A nanobody against a SnoaL-like domain protein

The nanobody covers a largely nonpolar surface of a SnoaL-like domain-containing protein from Pseudomonadota. Helix, strands and proline-rich loops all contribute to this surface, which also includes a few polar and acidic residues. All structures and binding outcomes described here come from computation, and none from measurement.

Target sequence: MPDTETSTAAEPDYDRLLRANLDRVFNERDAGKRAAALDELFVDEPVMYEPNDVVRGRAAIADVAGKLLEQFGPTFRFSPAGVAVGHHGLGTLRWEAGPDGGPVAVTGTDVAEMVGGRIARLWVLLNPPST

Starting nanobody: QLQLVESGGGLVQAGGSLRLSCTASGSTLFAGWFRQGPGKEREFVAVILILWRVIYYVDSVKGRFTISRDNAKNTLYLQMNSLKSEDTAVYYCAAYSSDETFKLYWGKGTRVTVSS

Predicted starting complex, target first:
Amino acid sequence: MPDTETSTAAEPDYDRLLRANLDRVFNERDAGKRAAALDELFVDEPVMYEPNDVVRGRAAIADVAGKLLEQFGPTFRFSPAGVAVGHHGLGTLRWEAGPDGGPVAVTGTDVAEMVGGRIARLWVLLNPPST
Amino acid sequence: QLQLVESGGGLVQAGGSLRLSCTASGSTLFAGWFRQGPGKEREFVAVILILWRVIYYVDSVKGRFTISRDNAKNTLYLQMNSLKSEDTAVYYCAAYSSDETFKLYWGKGTRVTVSS
Repeated sequence: MPDTETSTAAEPDYDRLLRANLDRVFNERDAGKRAAALDELFVDEPVMYEPNDVVRGRAAIADVAGKLLEQFGPTFRFSPAGVAVGHHGLGTLRWEAGPDGGPVAVTGTDVAEMVGGRIARLWVLLNPPST
Repeated sequence: QLQLVESGGGLVQAGGSLRLSCTASGSTLFAGWFRQGPGKEREFVAVILILWRVIYYVDSVKGRFTISRDNAKNTLYLQMNSLKSEDTAVYYCAAYSSDETFKLYWGKGTRVTVSS
């Protein structure tokens, strides 16, 4: 029988996954495309932790992302602030957000626990403003 | 174009209290209070990230200042208790409008002087 303990699994590409989450989920205004991206990037039962809410499930996360974009207006977008880093299934990506072509309105950090190359838990950490 | 009008500044003794108000002419997404003391750079005092319901304070005012908002009046408040001489500054309201102008707007400021 083959040795079942042998694995060639590599670390997930934290930068690719976390950038894709920003661009294809939190920047995506088309609900169908956003749902498809969540199916690709997230585990079956993900949890997103925001400062004051716990959002459970792909559909609920998609709804939160859509509502944020609607309320922030049509040019608001999230952008990576550097390269994501990670190891042992925990990845982080700093980001900035604001209207396209305008000033940065908020900055934060996404911290993600990856399982099987997909996001299982996502912490959205918001930074206090700088002077 | 968003307009911000501050009021409530004045002269107060150390240990006293003041309440600053800032009325916005329209809806805001991010709103806060900033201050500039004599010979100092401007610093944030308190900010509300409205849609996330998150409030930040600079460390020097935590426990003494409270930011709040009346959505019906488009008015942002700063309750300042236990005032100290180092709180002396011009206080500015700042907000980011939700109407696509993509500008950060500032009020003209209101002066707070805390006498020892």

Residues are numbered sequentially along each chain, not by an antibody scheme. Each mutant is made from the running best, initially the starting nanobody, and compared with it.

The first mutant has alanine in place of the binder's Ile55, which makes no lasting contact with the target. The edit is predicted to be neutral and is not kept. Alanine makes no lasting contact either, which probably explains the tolerance.

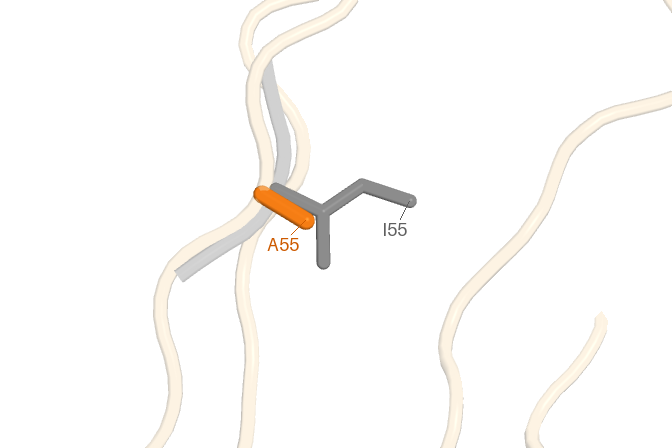
Alanine (orange) in place of Ile55 (gray), with no target residue (blue in other close-ups) near enough to be drawn. The close-ups each come from a single predicted structure, whose polar contacts are dashed; only those that persist from model to model count as bonds in the text.

Next comes valine in place of Tyr56, which lies along the target's Leu126, Asn127, Pro128 and Pro129 and hydrogen-bonds to the Leu126 backbone. This is predicted to be strongly deleterious, so tyrosine stays. The mutant cannot be placed reliably on the target, but valine is plausibly too short to cover this stretch.

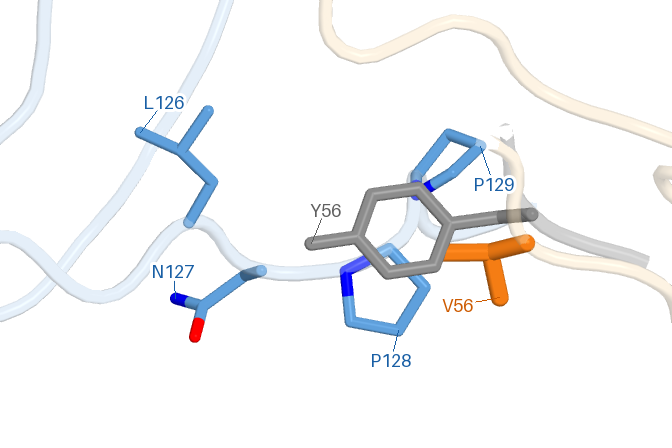
Valine in place of Tyr56, laid onto the earlier pose beside target Leu126, Asn127, Pro128 and Pro129.

Another mutant puts isoleucine in place of Tyr56, beside the same stretch. The edit is predicted to be harmful and is dropped. Again the binding geometry is uncertain. A branched aliphatic side chain may be a poor substitute for a broad, flat one, however hydrophobic it is.

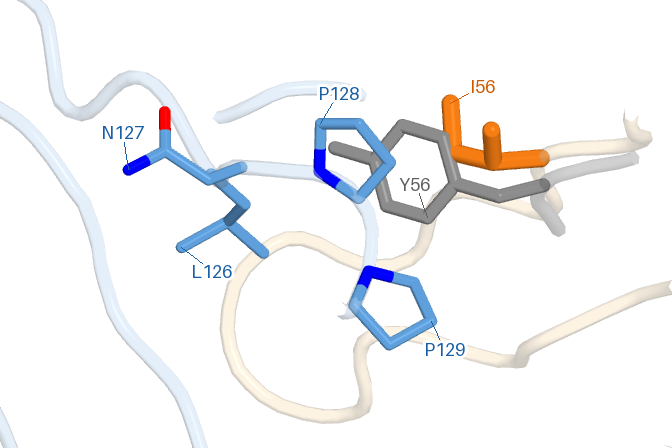
Isoleucine in place of Tyr56, laid onto the earlier pose beside target Leu126 through Pro129.

The binder's Arg53 forms a salt bridge with target Asp53, and its backbone hydrogen-bonds to target Asn52. Threonine in place of Arg53 is predicted to be deleterious, and arginine remains. No dependable pose emerges, although a short, uncharged side chain cannot form the salt bridge, a likely source of the penalty.

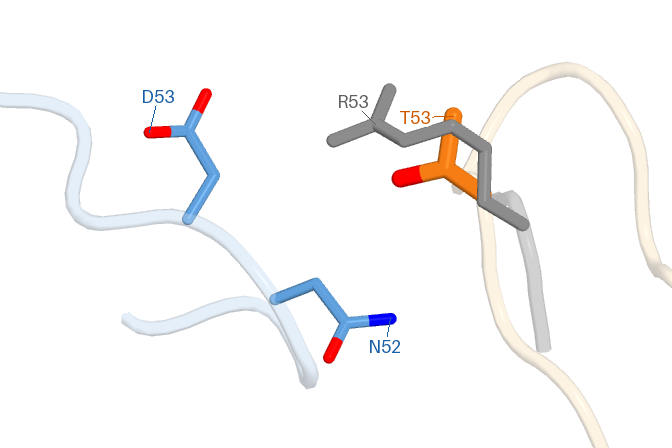
Threonine in place of Arg53, with target Asn52 and Asp53.

Isoleucine in place of Leu104 alters a binder residue with no stable target contact. The edit is predicted to be beneficial, and this mutant becomes the running best. Isoleucine meets target Pro103 and Ala105, perhaps because branching nearer the backbone suits this small nonpolar patch. Elsewhere, binder Leu29 reaches target Gln71, binder Phe34 reaches target Thr131, and binder Tyr96 gains a hydrogen bond to the backbone of target Phe72, while binder Phe102 leaves target Pro99.

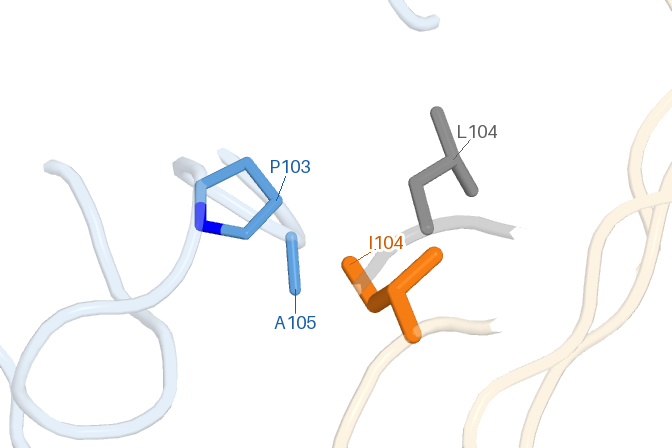
Isoleucine in place of Leu104, with target Pro103 and Ala105.

The binder's Phe30 rests against target Phe72 and Ala105. Methionine in place of Phe30 is predicted to be helpful and is carried forward alongside Ile104. Methionine keeps the same partners, and binder Tyr96 now also touches target Ala105. The flexible chain may settle more easily than a rigid ring, leaving room for its neighbors.

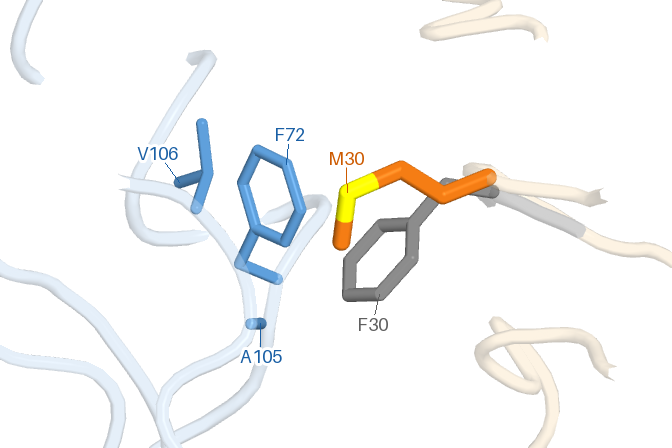
Methionine in place of Phe30, with target Phe72, Ala105 and Val106.

Lysine in place of Val54 changes a binder side chain that sits against target Pro51. It is predicted to be very harmful, and valine is retained. Lysine still touches the proline, as binder Trp52 now does, so the contacts do not explain the result. Possibly a long, charged chain fits this nonpolar spot less well than compact valine.

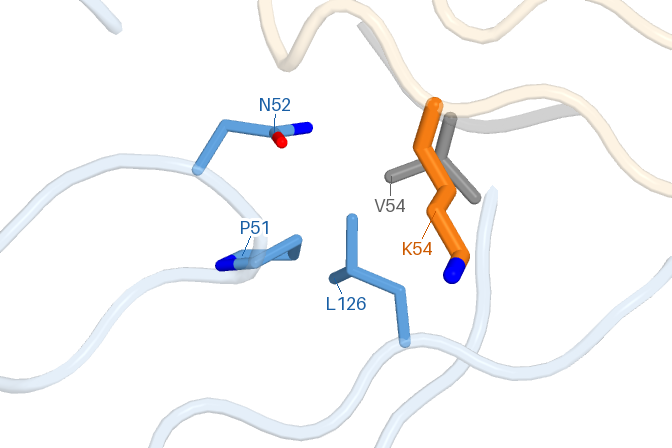
Lysine in place of Val54, with target Pro51, Asn52 and Leu126.

In the running best, binder Tyr56 touches target Asn127 and Pro128 and hydrogen-bonds to the backbone of target Leu126. Phenylalanine in place of Tyr56 is predicted to be beneficial, and it joins Met30 and Ile104 in the running best. The hydrogen bond disappears with the hydroxyl, but the ring lies along the whole target stretch from Leu126 to Pro129. Taken with the valine and isoleucine mutants, this suggests that the aromatic face is what matters here.

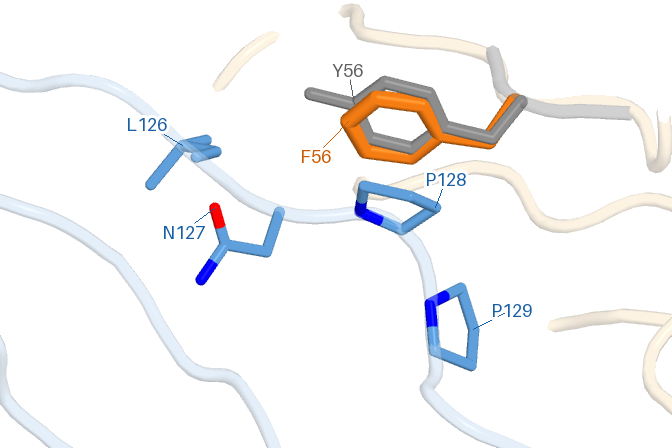
Phenylalanine in place of Tyr56, with target Leu126, Asn127, Pro128 and Pro129.

The next mutant carries tryptophan in place of Ile104, which contacts target Pro103 and Ala105. The edit is predicted to be deleterious and is set aside. Tryptophan only grazes target Val104 and Ala105, and binder Tyr96 loses contact with target Phe76. Since neither leucine nor tryptophan sits here as isoleucine does, shape seems to count for more than bulk.

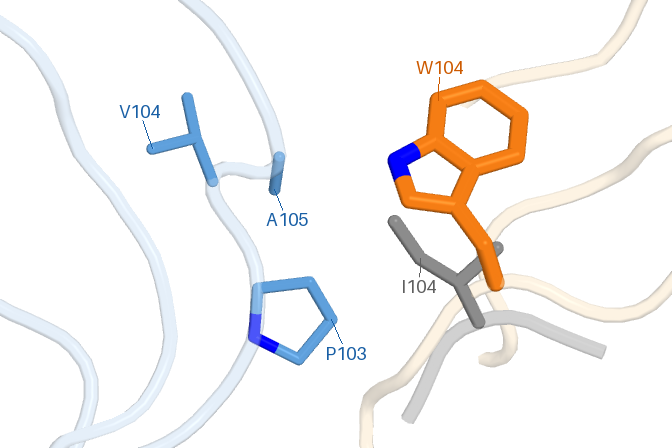
Tryptophan in place of binder Ile104, with target Pro103, Val104 and Ala105.

The binder's Phe102 now lies against target Phe72, Gly73 and Pro74. Tryptophan in place of Phe102 is predicted to be highly deleterious, leaving the running best unchanged. The indole hydrogen-bonds to the target's Phe72 backbone and touches its Phe72, Phe76, Pro99 and Ala105. Meanwhile, binder Tyr96 loses its own bond to that backbone and its contacts with Phe72 and Phe76. The larger ring apparently gains its contacts by displacing a well-placed neighbor.

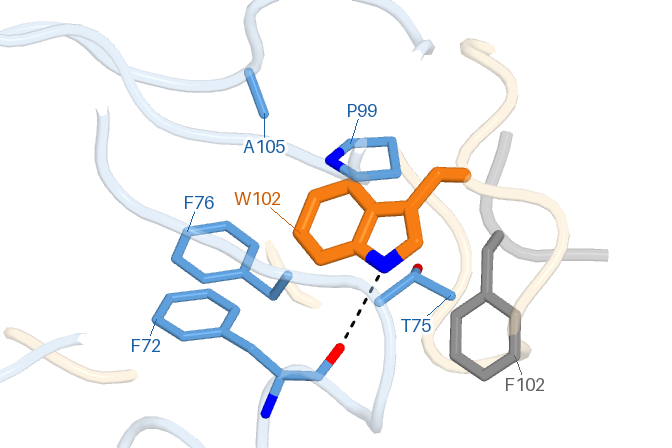
Tryptophan in place of Phe102, with the earlier binder laid onto the new pose near target Phe72, Thr75, Phe76, Pro99 and Ala105.

Alanine in place of Val54 shortens the side chain that meets target Pro51. This edit is predicted to be severely harmful and is discarded. Alanine merely brushes target Pro51, Asn52 and Leu126, although binder Leu51 gains contact with target Leu68. Together, the alanine and lysine mutants suggest that valine's size and branching suit this position.

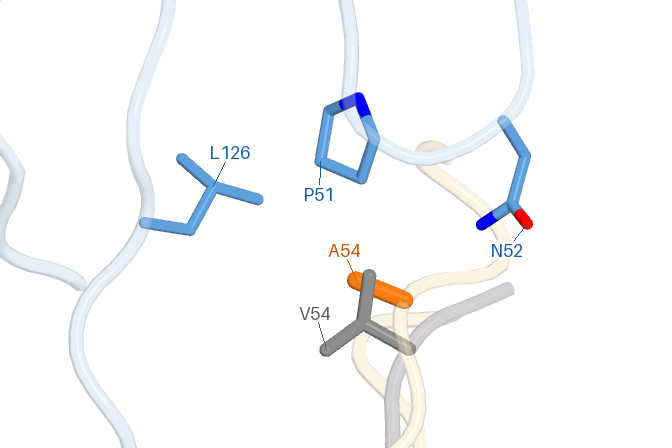
Alanine in place of Val54, with target Pro51, Asn52 and Leu126.

Another mutant has asparagine in place of Arg53, which pairs with target Asp53 and shares hydrogen bonds with target Asn52. It is predicted to be harmful, so arginine stays. Asparagine's backbone still bonds to Asn52, but the salt bridge and the further bond to that residue's backbone are gone. As with threonine, the loss of charge and reach is the likely cost.

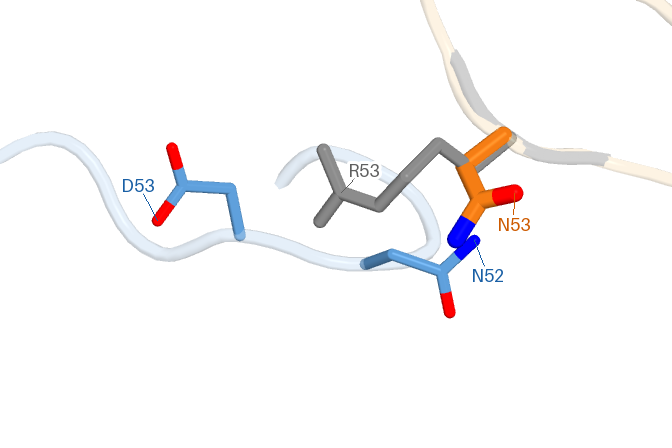
Asparagine in place of Arg53, with target Asn52 and Asp53.

The binder's Trp52 nestles among target Leu68, Phe72, Val106 and Leu126, with its backbone hydrogen-bonded to target Asn52. Phenylalanine in place of Trp52 is predicted to be strongly deleterious and is not adopted. Of these partners, only Val106 is lost. However, binder Met30 parts from target Phe72, and binder Tyr96 loses both its hydrogen bond to that residue and its contact with target Phe76. The full indole may fill the site in a way that also seats other binder residues.

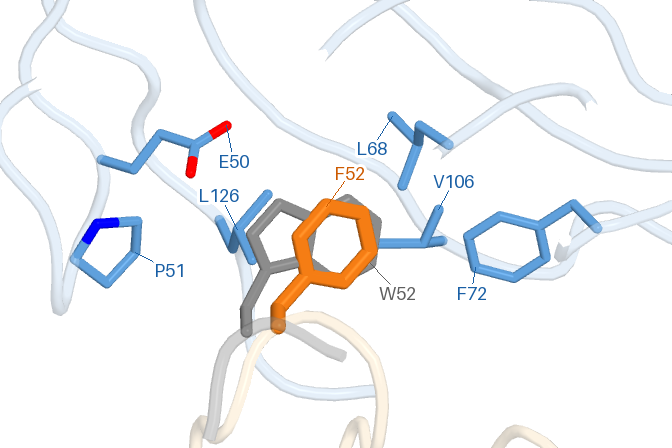
Phenylalanine in place of Trp52, with target residues including Leu68, Phe72, Val106 and Leu126.

Arginine in place of Trp52, amid the same nonpolar partners, is predicted to be very harmful, and tryptophan is kept. The modelled complex is too uncertain to assign contacts. Arginine probably cannot reproduce the indole's broad surface, and its charge would be costly to bury.

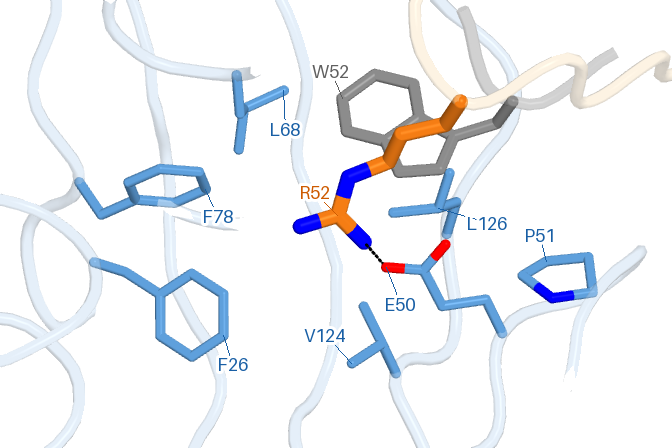
Arginine in place of Trp52, with target residues including Phe26, Glu50, Leu68, Phe78 and Leu126.

The binder's Leu29 leans on Gln71 and Phe72 in a target helix. Histidine in place of Leu29 is predicted to be highly deleterious, so leucine remains. Histidine still touches Phe72 and hydrogen-bonds to the Gln71 backbone, while binder Phe102 gains target Pro99. Yet binder Tyr96 loses its hydrogen bond and its packing against target Phe72 and Phe76. The new polar contact seems not to repay that disturbance.

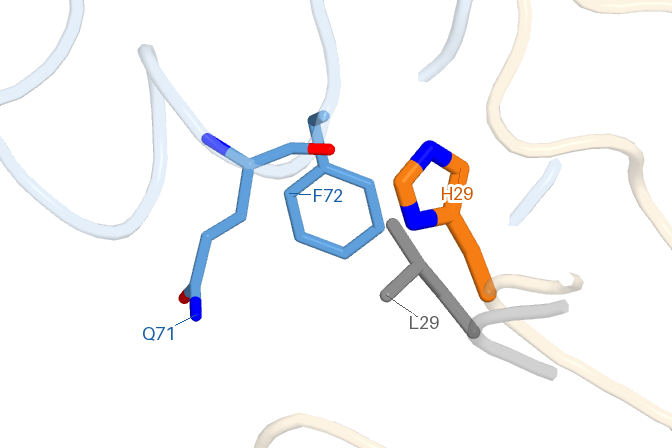
Histidine in place of Leu29, with target Gln71 and Phe72.

The best design overall has methionine in place of Phe30, phenylalanine in place of Tyr56 and isoleucine in place of Leu104. Together these edits are predicted to be strongly beneficial relative to the start, and the interface is modelled with confidence.

Final nanobody: QLQLVESGGGLVQAGGSLRLSCTASGSTLMAGWFRQGPGKEREFVAVILILWRVIFYVDSVKGRFTISRDNAKNTLYLQMNSLKSEDTAVYYCAAYSSDETFKIYWGKGTRVTVSS

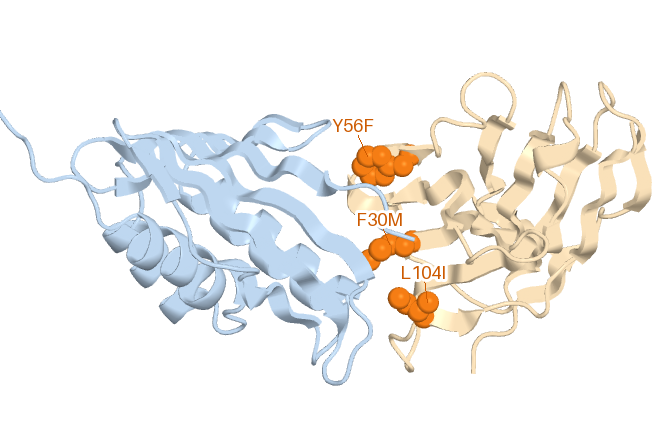
The final complex, with the target pale blue, the binder pale orange and the side chains that differ from the start as orange spheres.

Against this target, the predictions favor closely fitted nonpolar side chains around its Phe72. On the binder these are tryptophan at 52, leucine at 29, methionine at 30 and phenylalanine at 102, supported by the unedited Leu51 and Tyr96. They also favor phenylalanine at binder position 56 along target Leu126 to Pro129, valine at 54 against target Pro51, and isoleucine at 104 against target Pro103 and Ala105. Arginine at binder position 53 supplies a charged partner for target Asp53.

The predictions disfavor branched aliphatic residues at binder position 56, short neutral ones at 53, smaller or positively charged ones at 52 and 54, histidine at 29, and tryptophan at 102 or 104. Several edits predicted to be harmful loosen binder Tyr96, even when they add a hydrogen bond of their own, so the favored side chain is one that fills its own site and leaves its neighbors' contacts intact.